# Reshaping an antibody Fv against a MoaD/ThiS family protein

The starting design is an antibody Fv with no reliably modelled position on its target, a MoaD/ThiS family protein from Candidatus Verstraetearchaeota. The structures and binding effects described here are plausible, but they are computed, not measured.

Target: MRVKVSYLSILRDATGVKEEEIQLEEGSTVEDLIGFLIEKYGEKVRRLLTDSEIEQGIMITLDGVLLSKADMKNPISDGSEVLIGLPPFGG

Starting design: VH: DVKLQESGGGLVQPGGSLKLSCAASGFPVSRYIISWVRQTPEKRLEWVAYIRSGVPGTYYPDTVKGRFTISRDNAKNTLYLQMNSLKEDTAMYYCARLIFGIEIKGALDVWGAGTTVTVSS VL: DIQMTQSPSSLSASLGGKVTITCKASQDARDEVAWYQHKPGKGPRLLIHYASNLAPGIPSRFSGSGSGRDYSFSISNLEPEDIATYYCLQVYNGATFGGGTKLEIK

The predicted pose of the binder on its target:
Amino acid sequence: MRVKVSYLSILRDATGVKEEEIQLEEGSTVEDLIGFLIEKYGEKVRRLLTDSEIEQGIMITLDGVLLSKADMKNPISDGSEVLIGLPPFGG
Amino acid sequence: DVKLQESGGGLVQPGGSLKLSCAASGFPVSRYIISWVRQTPEKRLEWVAYIRSGVPGTYYPDTVKGRFTISRDNAKNTLYLQMNSLKEDTAMYYCARLIFGIEIKGALDVWGAGTTVTVSS
Amino acid sequence: DIQMTQSPSSLSASLGGKVTITCKASQDARDEVAWYQHKPGKGPRLLIHYASNLAPGIPSRFSGSGSGRDYSFSISNLEPEDIATYYCLQVYNGATFGGGTKLEIK
């Protein structure tokens, strides 16, 4: 199944692209997608996408819905869109 | 039809306190990042608070940190901004929804009409 | 913190004409720039997001462009309803608005 992933903020810097299409096995979850990205991009992405960073800073949406830690086991559908980035803070 | 409506503005003395409300309809406040933005008398727009959905998380710029507190009542579908130790805080205060999704990749997409706070003698 | 320097602070134009407003970021804003229309008595209205994407329901006579530190916003075929103040917003590092541009139609 195909998943479109878009990157904002430091995730765009860590991956080097604004967005990409990723092929996953049918039945894959958001957690499986995160594992794939860590394997593909290595330490830069691993440090950003650990459970503690997801809970404290990194924002993930699946098909427009903002995900919590409990939502990481949610299944991804063919053609789904995932957005990953940081929420803004004052400046 | 999503909507935000601010209330609770008014005249307050320096050093005083005021609590603003932001009532939401058409979407649950628990699922979105909601912010407070103010427009100063000089017509500048300034972010003053954000609250995350899900996990605990409130965020403030240094200009208001320690004085302002954003909070949420999910049962009433309403956000609050508690403002203490008021000083150079005269402005029109807006609440706005930050959205990160398929159609909009990061912006304040829904705003209220605002409520005025005046800090004066 | 990223500062947004918006130019010009005011401008006048004729109906049916075109105007361009710019915002320069103090650092690379990674295209995470939005543009807003603000009229008295109302909340700001989102026009453009992610530098160049039209918000839902916004006419194509509004446009945005730019990358890095340099962002532009244009209105073509100006209509009387376009009388407003316009703001850029960056959301890459913090949330910082430009100083605004007051548009008048002569």

Antibody residues carry H: or L: for the heavy or light chain, and target residues have no prefix. Numbering is sequential along each chain.

## H:Gly106Leu

H:Gly106Leu, in CDR-H3, increases predicted affinity. The Fv now takes a defined pose, with the leucine against Leu8 and Pro88. Glycine has no side chain to offer these nonpolar residues, so the leucine probably supplies a hydrophobic foothold. The change is kept.

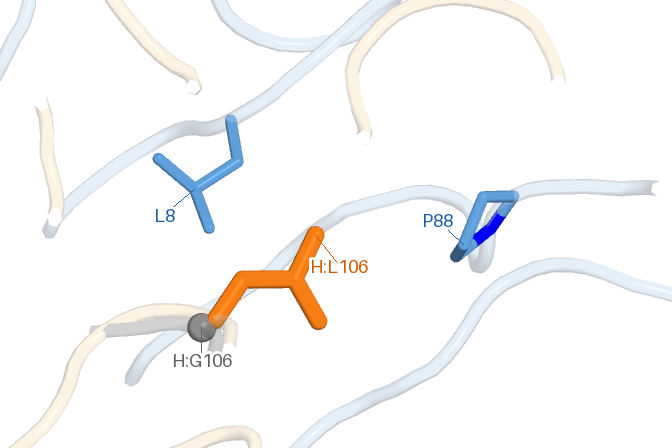
H:Gly106Leu, with the old residue in gray, the new one in orange, and the target's Leu8 and Pro88 in blue. Only one of the repeated predictions is pictured each time, with dashes for its possible hydrogen bonds; the text goes by what most predictions agree on, which may be fewer bonds.

## L:Asp31Glu, L:Tyr92His and L:Gly94Leu

Adding L:Asp31Glu, L:Tyr92His and L:Gly94Leu is predicted to strengthen binding. In CDR-L1, the aspartate forms salt bridges with Arg12 and Lys18, while the glutamate pairs only with Arg12. In CDR-L3, histidine preserves the tyrosine's contact with Ser9 and hydrogen bond to Asp13, and also rests against Asp13.

L:Leu94 covers Phe89 and Gly90, and its backbone hydrogen bond moves from Phe89 to Pro88. Elsewhere, L:Asn93 meets Ile10 and H:Leu106 leaves Leu8. The added packing may explain the gain, though no single change can be credited. All three carry forward.

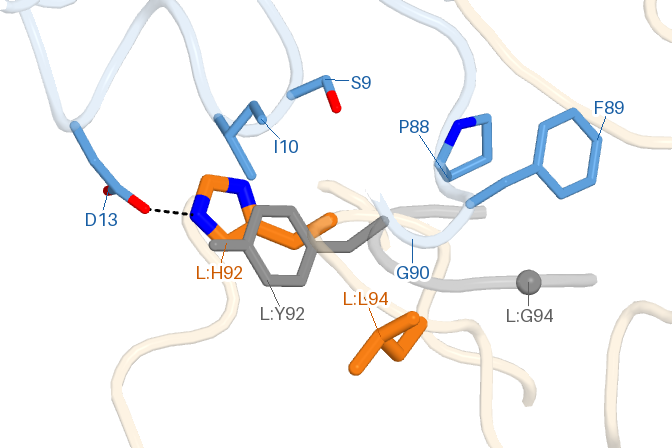
L:Tyr92His and L:Gly94Leu with Ser9, Asp13, Pro88, Phe89 and Gly90.

## L:Arg30Asp and L:Ala95Phe

The variant with L:Arg30Asp and L:Ala95Phe ranks far lower than the best design so far and has no dependable pose. L:Arg30 lies along Arg12 and forms a salt bridge with Asp13, which aspartate could repel. L:Ala95 only grazes Pro88, but there may be no room for a ring. Neither change is kept.

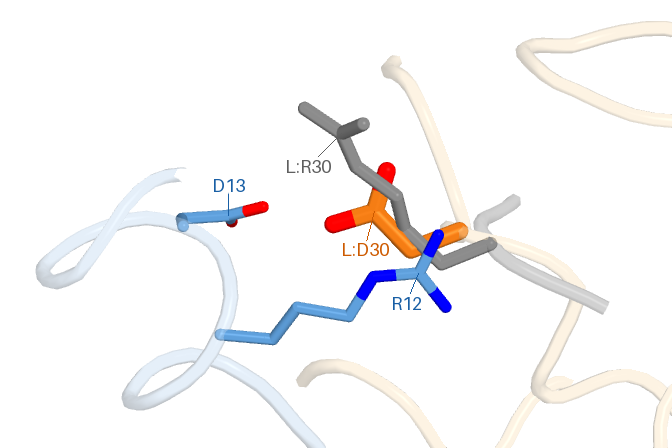
L:Arg30Asp beside Arg12 and Asp13.

## H:Lys105Ile, L:Arg30Ser and L:His92Ser

With H:Lys105Ile, L:Arg30Ser and L:His92Ser, predicted affinity decreases sharply, and the Fv can no longer be placed with confidence. H:Lys105 merely brushes Leu8 and Leu83, whereas both original light-chain residues engage Asp13. Serines may be too short to replace them. The set is dropped.

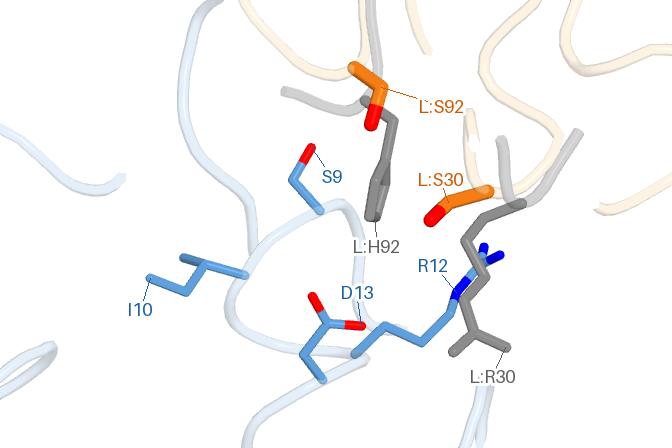
L:His92Ser and L:Arg30Ser with Ser9, Ile10, Arg12 and Asp13.

## H:Tyr50Phe, L:Glu32Ser and L:Tyr50Arg

The combination of H:Tyr50Phe, L:Glu32Ser and L:Tyr50Arg is predicted to bind much worse and is discarded. Its pose is uncertain, so only the old contacts offer clues. H:Tyr50 rests on Phe89, L:Glu32 lies against Leu8 and hydrogen-bonds to the Ser9 backbone, and L:Tyr50 engages Arg12 and Lys18. Removing an acid and adding an arginine near those basic residues may be unfavorable.

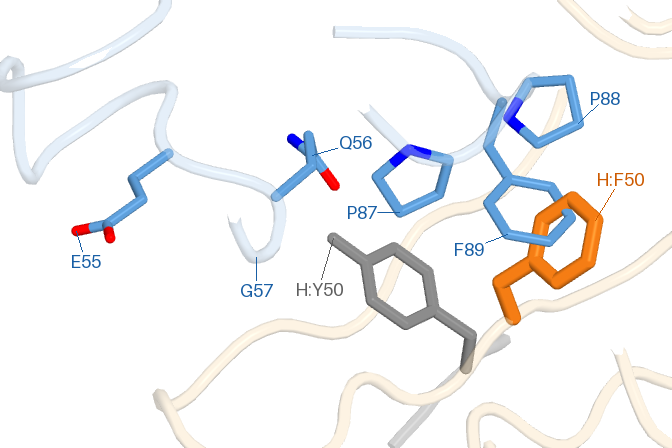
H:Tyr50Phe laid onto the earlier design's pose, near Gln56, Gly57, Pro87 and Phe89.

## H:Leu98Met

H:Leu98Met leaves predicted affinity about the same. Both side chains reach from CDR-H3 to Met59 and Pro88, and methionine also touches Phe89. The cost of ordering a more flexible side chain may offset that contact. Leucine stays.

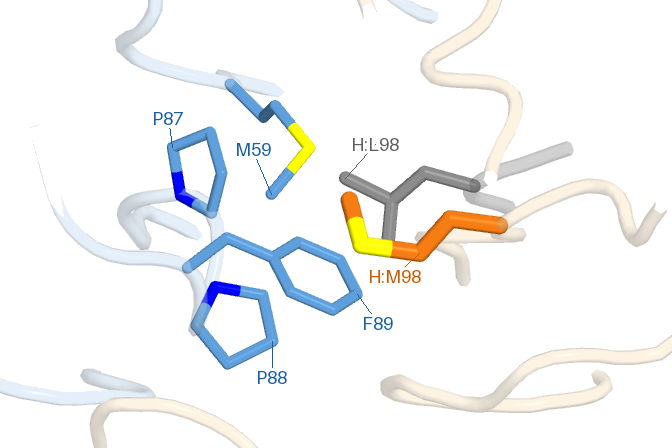
H:Leu98Met among Met59, Pro87, Pro88 and Phe89.

## L:His92Arg

On its own, L:His92Arg is predicted to weaken binding. Arginine makes a salt bridge with Asp13 and a backbone hydrogen bond with Ser9, but gives up histidine's packing against both. Contacts with Ile10 and Lys18 also go, although the heavy chain gains others. A compact ring seems to suit this site better than a long, charged side chain, and histidine is retained.

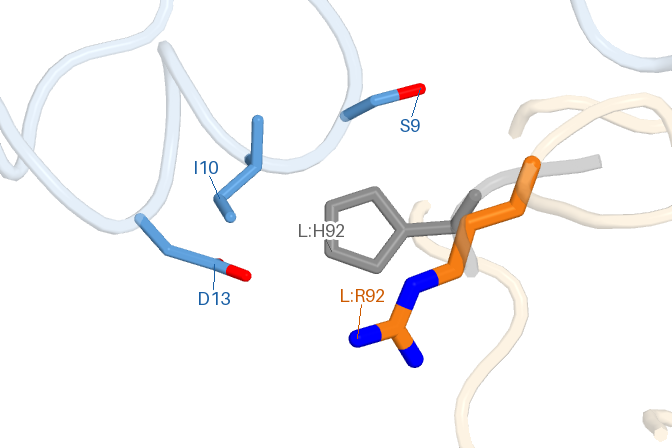
L:His92Arg with Ser9, Ile10 and Asp13.

## H:Tyr50Phe, H:Lys105His and L:Glu32Met

Together, H:Tyr50Phe, H:Lys105His and L:Glu32Met rank far lower, yield no trustworthy pose and are set aside. Methionine is a poor substitute for the carboxylate that accepts a hydrogen bond from the Ser9 backbone. However, both variants containing H:Tyr50Phe lose their pose, so the missing hydroxyl could also matter, as could the new histidine.

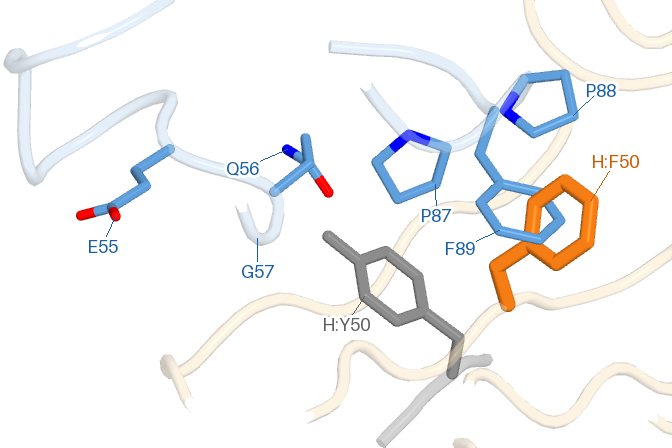
H:Tyr50Phe in this variant, overlaid on the earlier design's pose beside Glu55 to Gly57 and Pro87 to Phe89.

## L:Arg30Asp, L:Glu32Leu and L:Leu94Gly

Predicted affinity decreases greatly with L:Arg30Asp, L:Glu32Leu and L:Leu94Gly. L:Asp30 pairs with Arg12, while L:Glu31 switches from Arg12 to Lys18. Asp13 loses both its salt bridge and its hydrogen bond from L:His92. L:Leu32 still meets Leu8 but lacks the bond to Ser9, and L:Gly94 no longer covers Phe89 and Gly90. The cost is probably shared among these losses, and nothing carries forward.

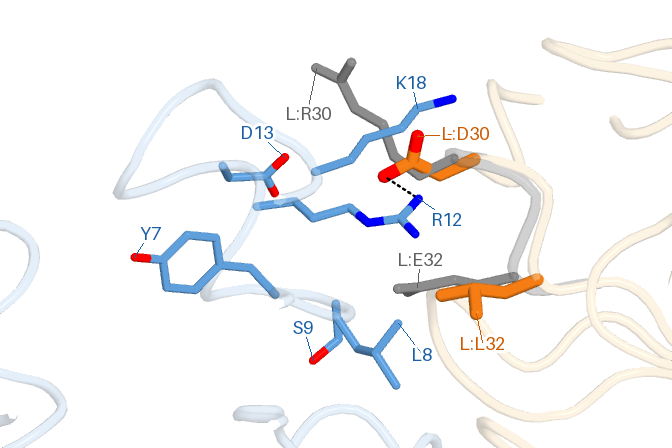
L:Arg30Asp and L:Glu32Leu with Leu8, Ser9, Arg12, Asp13 and Lys18.

## H:Ile102Lys and L:Ala95Leu

A variant carrying H:Ile102Lys and L:Ala95Leu is predicted to bind far worse. The CDR-H3 lysine trades isoleucine's contact with Gly64 for contacts with Asp63 and Glu81, including a salt bridge to Asp63. L:Leu95, like alanine, hardly reaches Pro88. Neighboring CDR-L3 residues lose interactions with Pro88, Asp13 and Ile10, suggesting a disturbance of that loop that outweighs the heavy chain's gains. Both changes are dropped.

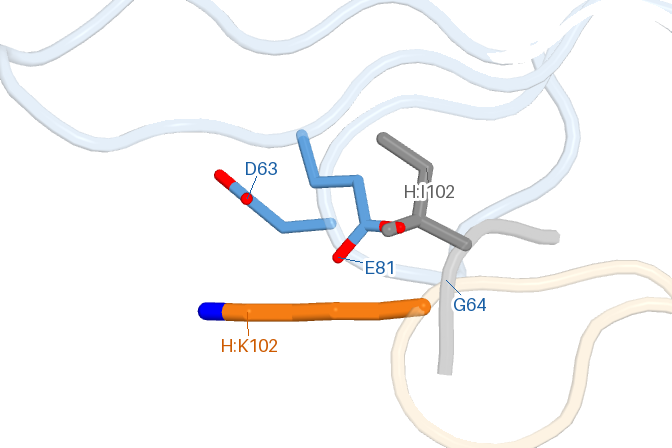
H:Ile102Lys near Asp63, Gly64 and Glu81, with the old binder laid onto the new pose.

## L:Arg30Tyr

L:Arg30Tyr ranks about level with the best design so far. Tyrosine keeps the backbone hydrogen bond and packing with Arg12, removes the close pair of positive charges, and replaces the Asp13 salt bridge with a hydrogen bond and packing. L:His92 loses its own bond to Asp13. The exchanges appear to balance, so a positive charge seems dispensable here. Arginine remains.

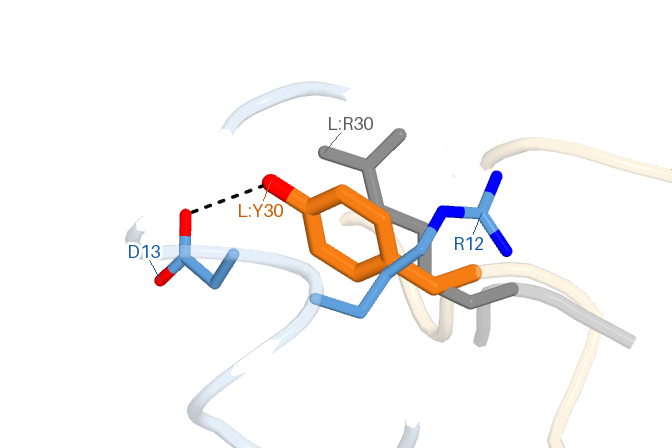
L:Arg30Tyr against Arg12 and Asp13.

## L:Arg30Ser, L:His92Val and L:Leu94Gly

Combining L:Arg30Ser, L:His92Val and L:Leu94Gly is predicted to weaken binding. The backbone hydrogen bonds to Arg12 and Pro88 survive, but the smaller residues give up the side-chain contacts with Arg12, Asp13, Phe89 and Gly90, and valine only skims Ser9. Backbone bonds apparently cannot make up for the thinner interface. The variant is not kept.

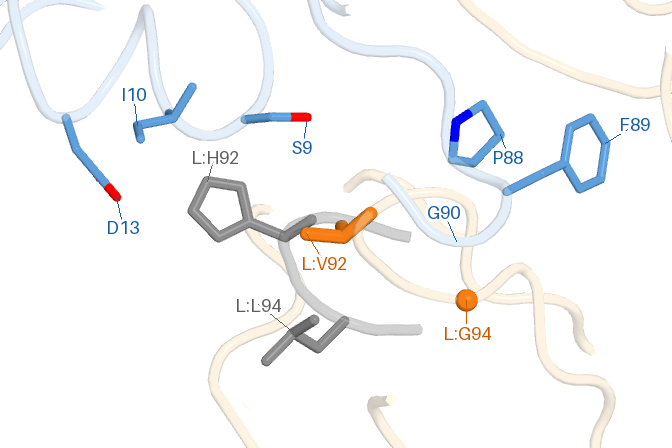
L:His92Val and L:Leu94Gly with Ser9, Asp13, Pro88, Phe89 and Gly90.

## L:Tyr50Arg

L:Tyr50Arg alone decreases predicted affinity. The CDR-L2 tyrosine hydrogen-bonds to Arg12 and leans on Lys18, whereas arginine makes only glancing contacts, perhaps because those basic residues repel it. Although new polar contacts appear elsewhere, CDR-H3 loses packing against Ile60, Gly64 and Ile84. Tyrosine stays.

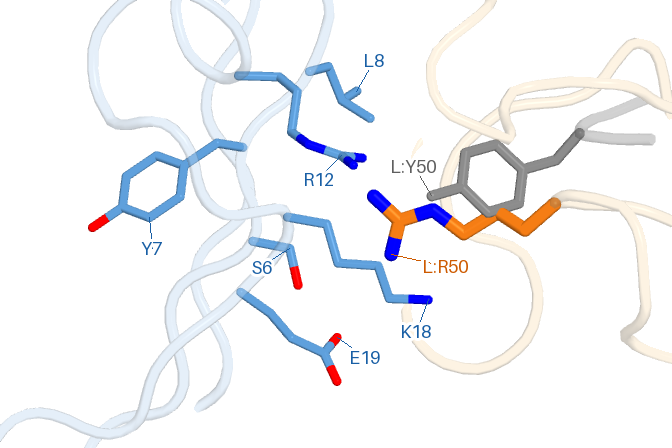
L:Tyr50Arg with Tyr7, Leu8, Arg12, Lys18 and Glu19.

## H:Arg31Lys and H:Gly101Ser

With H:Arg31Lys and H:Gly101Ser, the Fv is predicted to bind better. In CDR-H1, the arginine has no lasting contact and the lysine just reaches Leu66. In CDR-H3, glycine grazes Thr61 and Leu83, and serine only Leu83, while H:Ile102 leaves Gly64. These contacts do not explain the gain. Both changes join the best design so far.

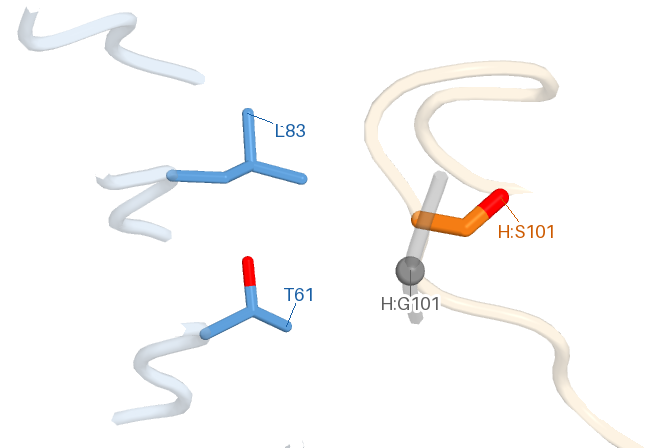
H:Gly101Ser near Thr61 and Leu83.

## H:Ile102Val, H:Glu103Arg and L:Arg30Asp

The variant with H:Ile102Val, H:Glu103Arg and L:Arg30Asp ranks much lower and is discarded. Valine meets Glu81 as isoleucine does, and neither residue at H:103 holds a target contact. L:Asp30 stays against Arg12 but puts a negative charge beside Asp13, where arginine makes a salt bridge. That repulsion is a likely contributor, although L:Arg30Asp is never tested alone.

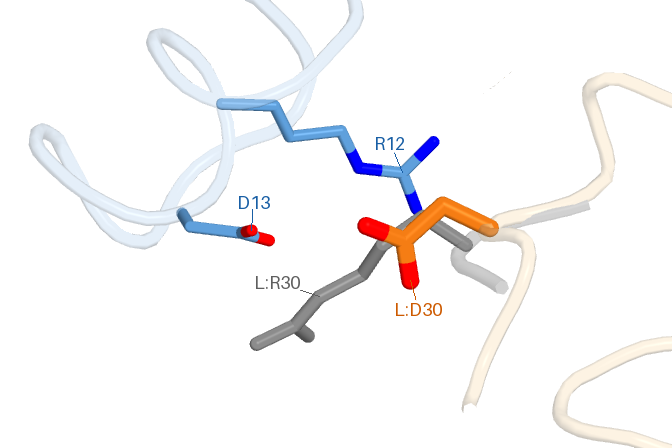
L:Arg30Asp in this variant, with Arg12 and Asp13.

## L:Glu31Ile

L:Glu31Ile causes a large decrease in predicted affinity. The salt bridge with Arg12 disappears, leaving isoleucine in marginal contact, and H:Arg52 loses its hydrogen bond to the Gln56 backbone. Because this is a single change, it argues strongly for an acidic partner for Arg12. Glutamate is retained.

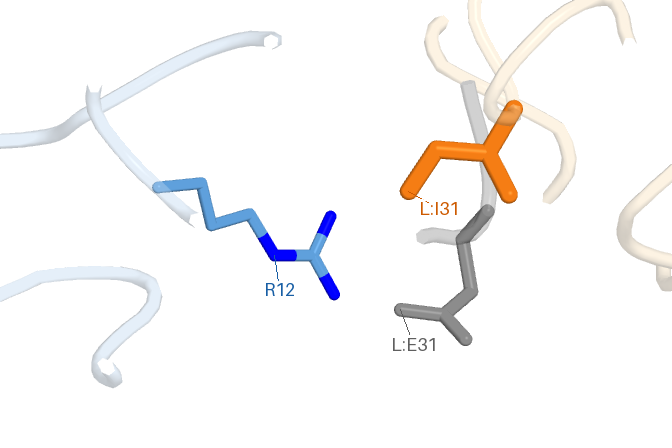
L:Glu31Ile beside Arg12.

## The final design and what the target asks of a binder

The best design overall carries H:Arg31Lys, H:Gly101Ser, H:Gly106Leu, L:Asp31Glu, L:Tyr92His and L:Gly94Leu. It ranks far higher than the start, and its interface is predicted with confidence.

Final design: VH: DVKLQESGGGLVQPGGSLKLSCAASGFPVSKYIISWVRQTPEKRLEWVAYIRSGVPGTYYPDTVKGRFTISRDNAKNTLYLQMNSLKEDTAMYYCARLIFSIEIKLALDVWGAGTTVTVSS VL: DIQMTQSPSSLSASLGGKVTITCKASQDAREEVAWYQHKPGKGPRLLIHYASNLAPGIPSRFSGSGSGRDYSFSISNLEPEDIATYYCLQVHNLATFGGGTKLEIK

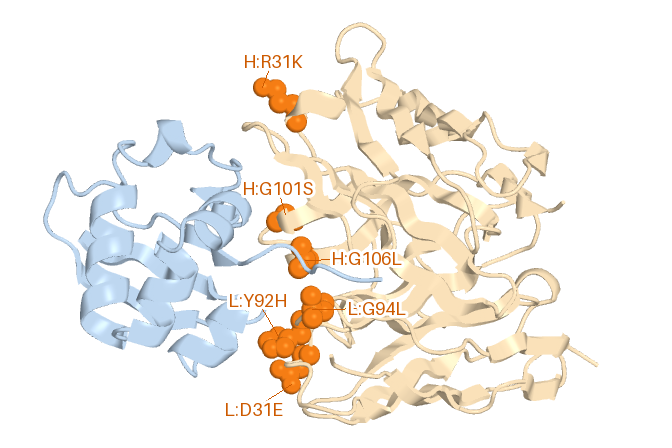
The whole final complex, with the target in pale blue, the binder in pale orange and the side chains that differ from the start as orange spheres.

The predictions favor hydrophobic and aromatic side chains over the target's strands and C-terminal loop. H:Phe100 lies across Leu8, Met59 to Thr61, Leu66 and Leu83 to Gly85. H:Leu98 and H:Leu106 meet Pro88, while H:Trp47 and H:Tyr50 meet Phe89. Alongside them, H:Arg52 hydrogen-bonds to the backbone of Gln56 and Ile58. Among these, only H:Leu106 has a benefit isolated by a single change.

Around Ser9, Arg12 and Asp13, the predictions favor matched polar groups: an acid at L:31 and tyrosine at L:50 for Arg12, histidine at L:92, and arginine or tyrosine at L:30 to span Arg12 and Asp13. Glutamate at L:32 and leucine at L:94 also appear useful, though that evidence comes from combined changes.

They disfavor arginine at L:50 or L:92, isoleucine at L:31 and, less certainly, aspartate or serine at L:30 and bulk at L:95. A new salt bridge is not expected to help when it comes at the expense of the light chain's existing contacts.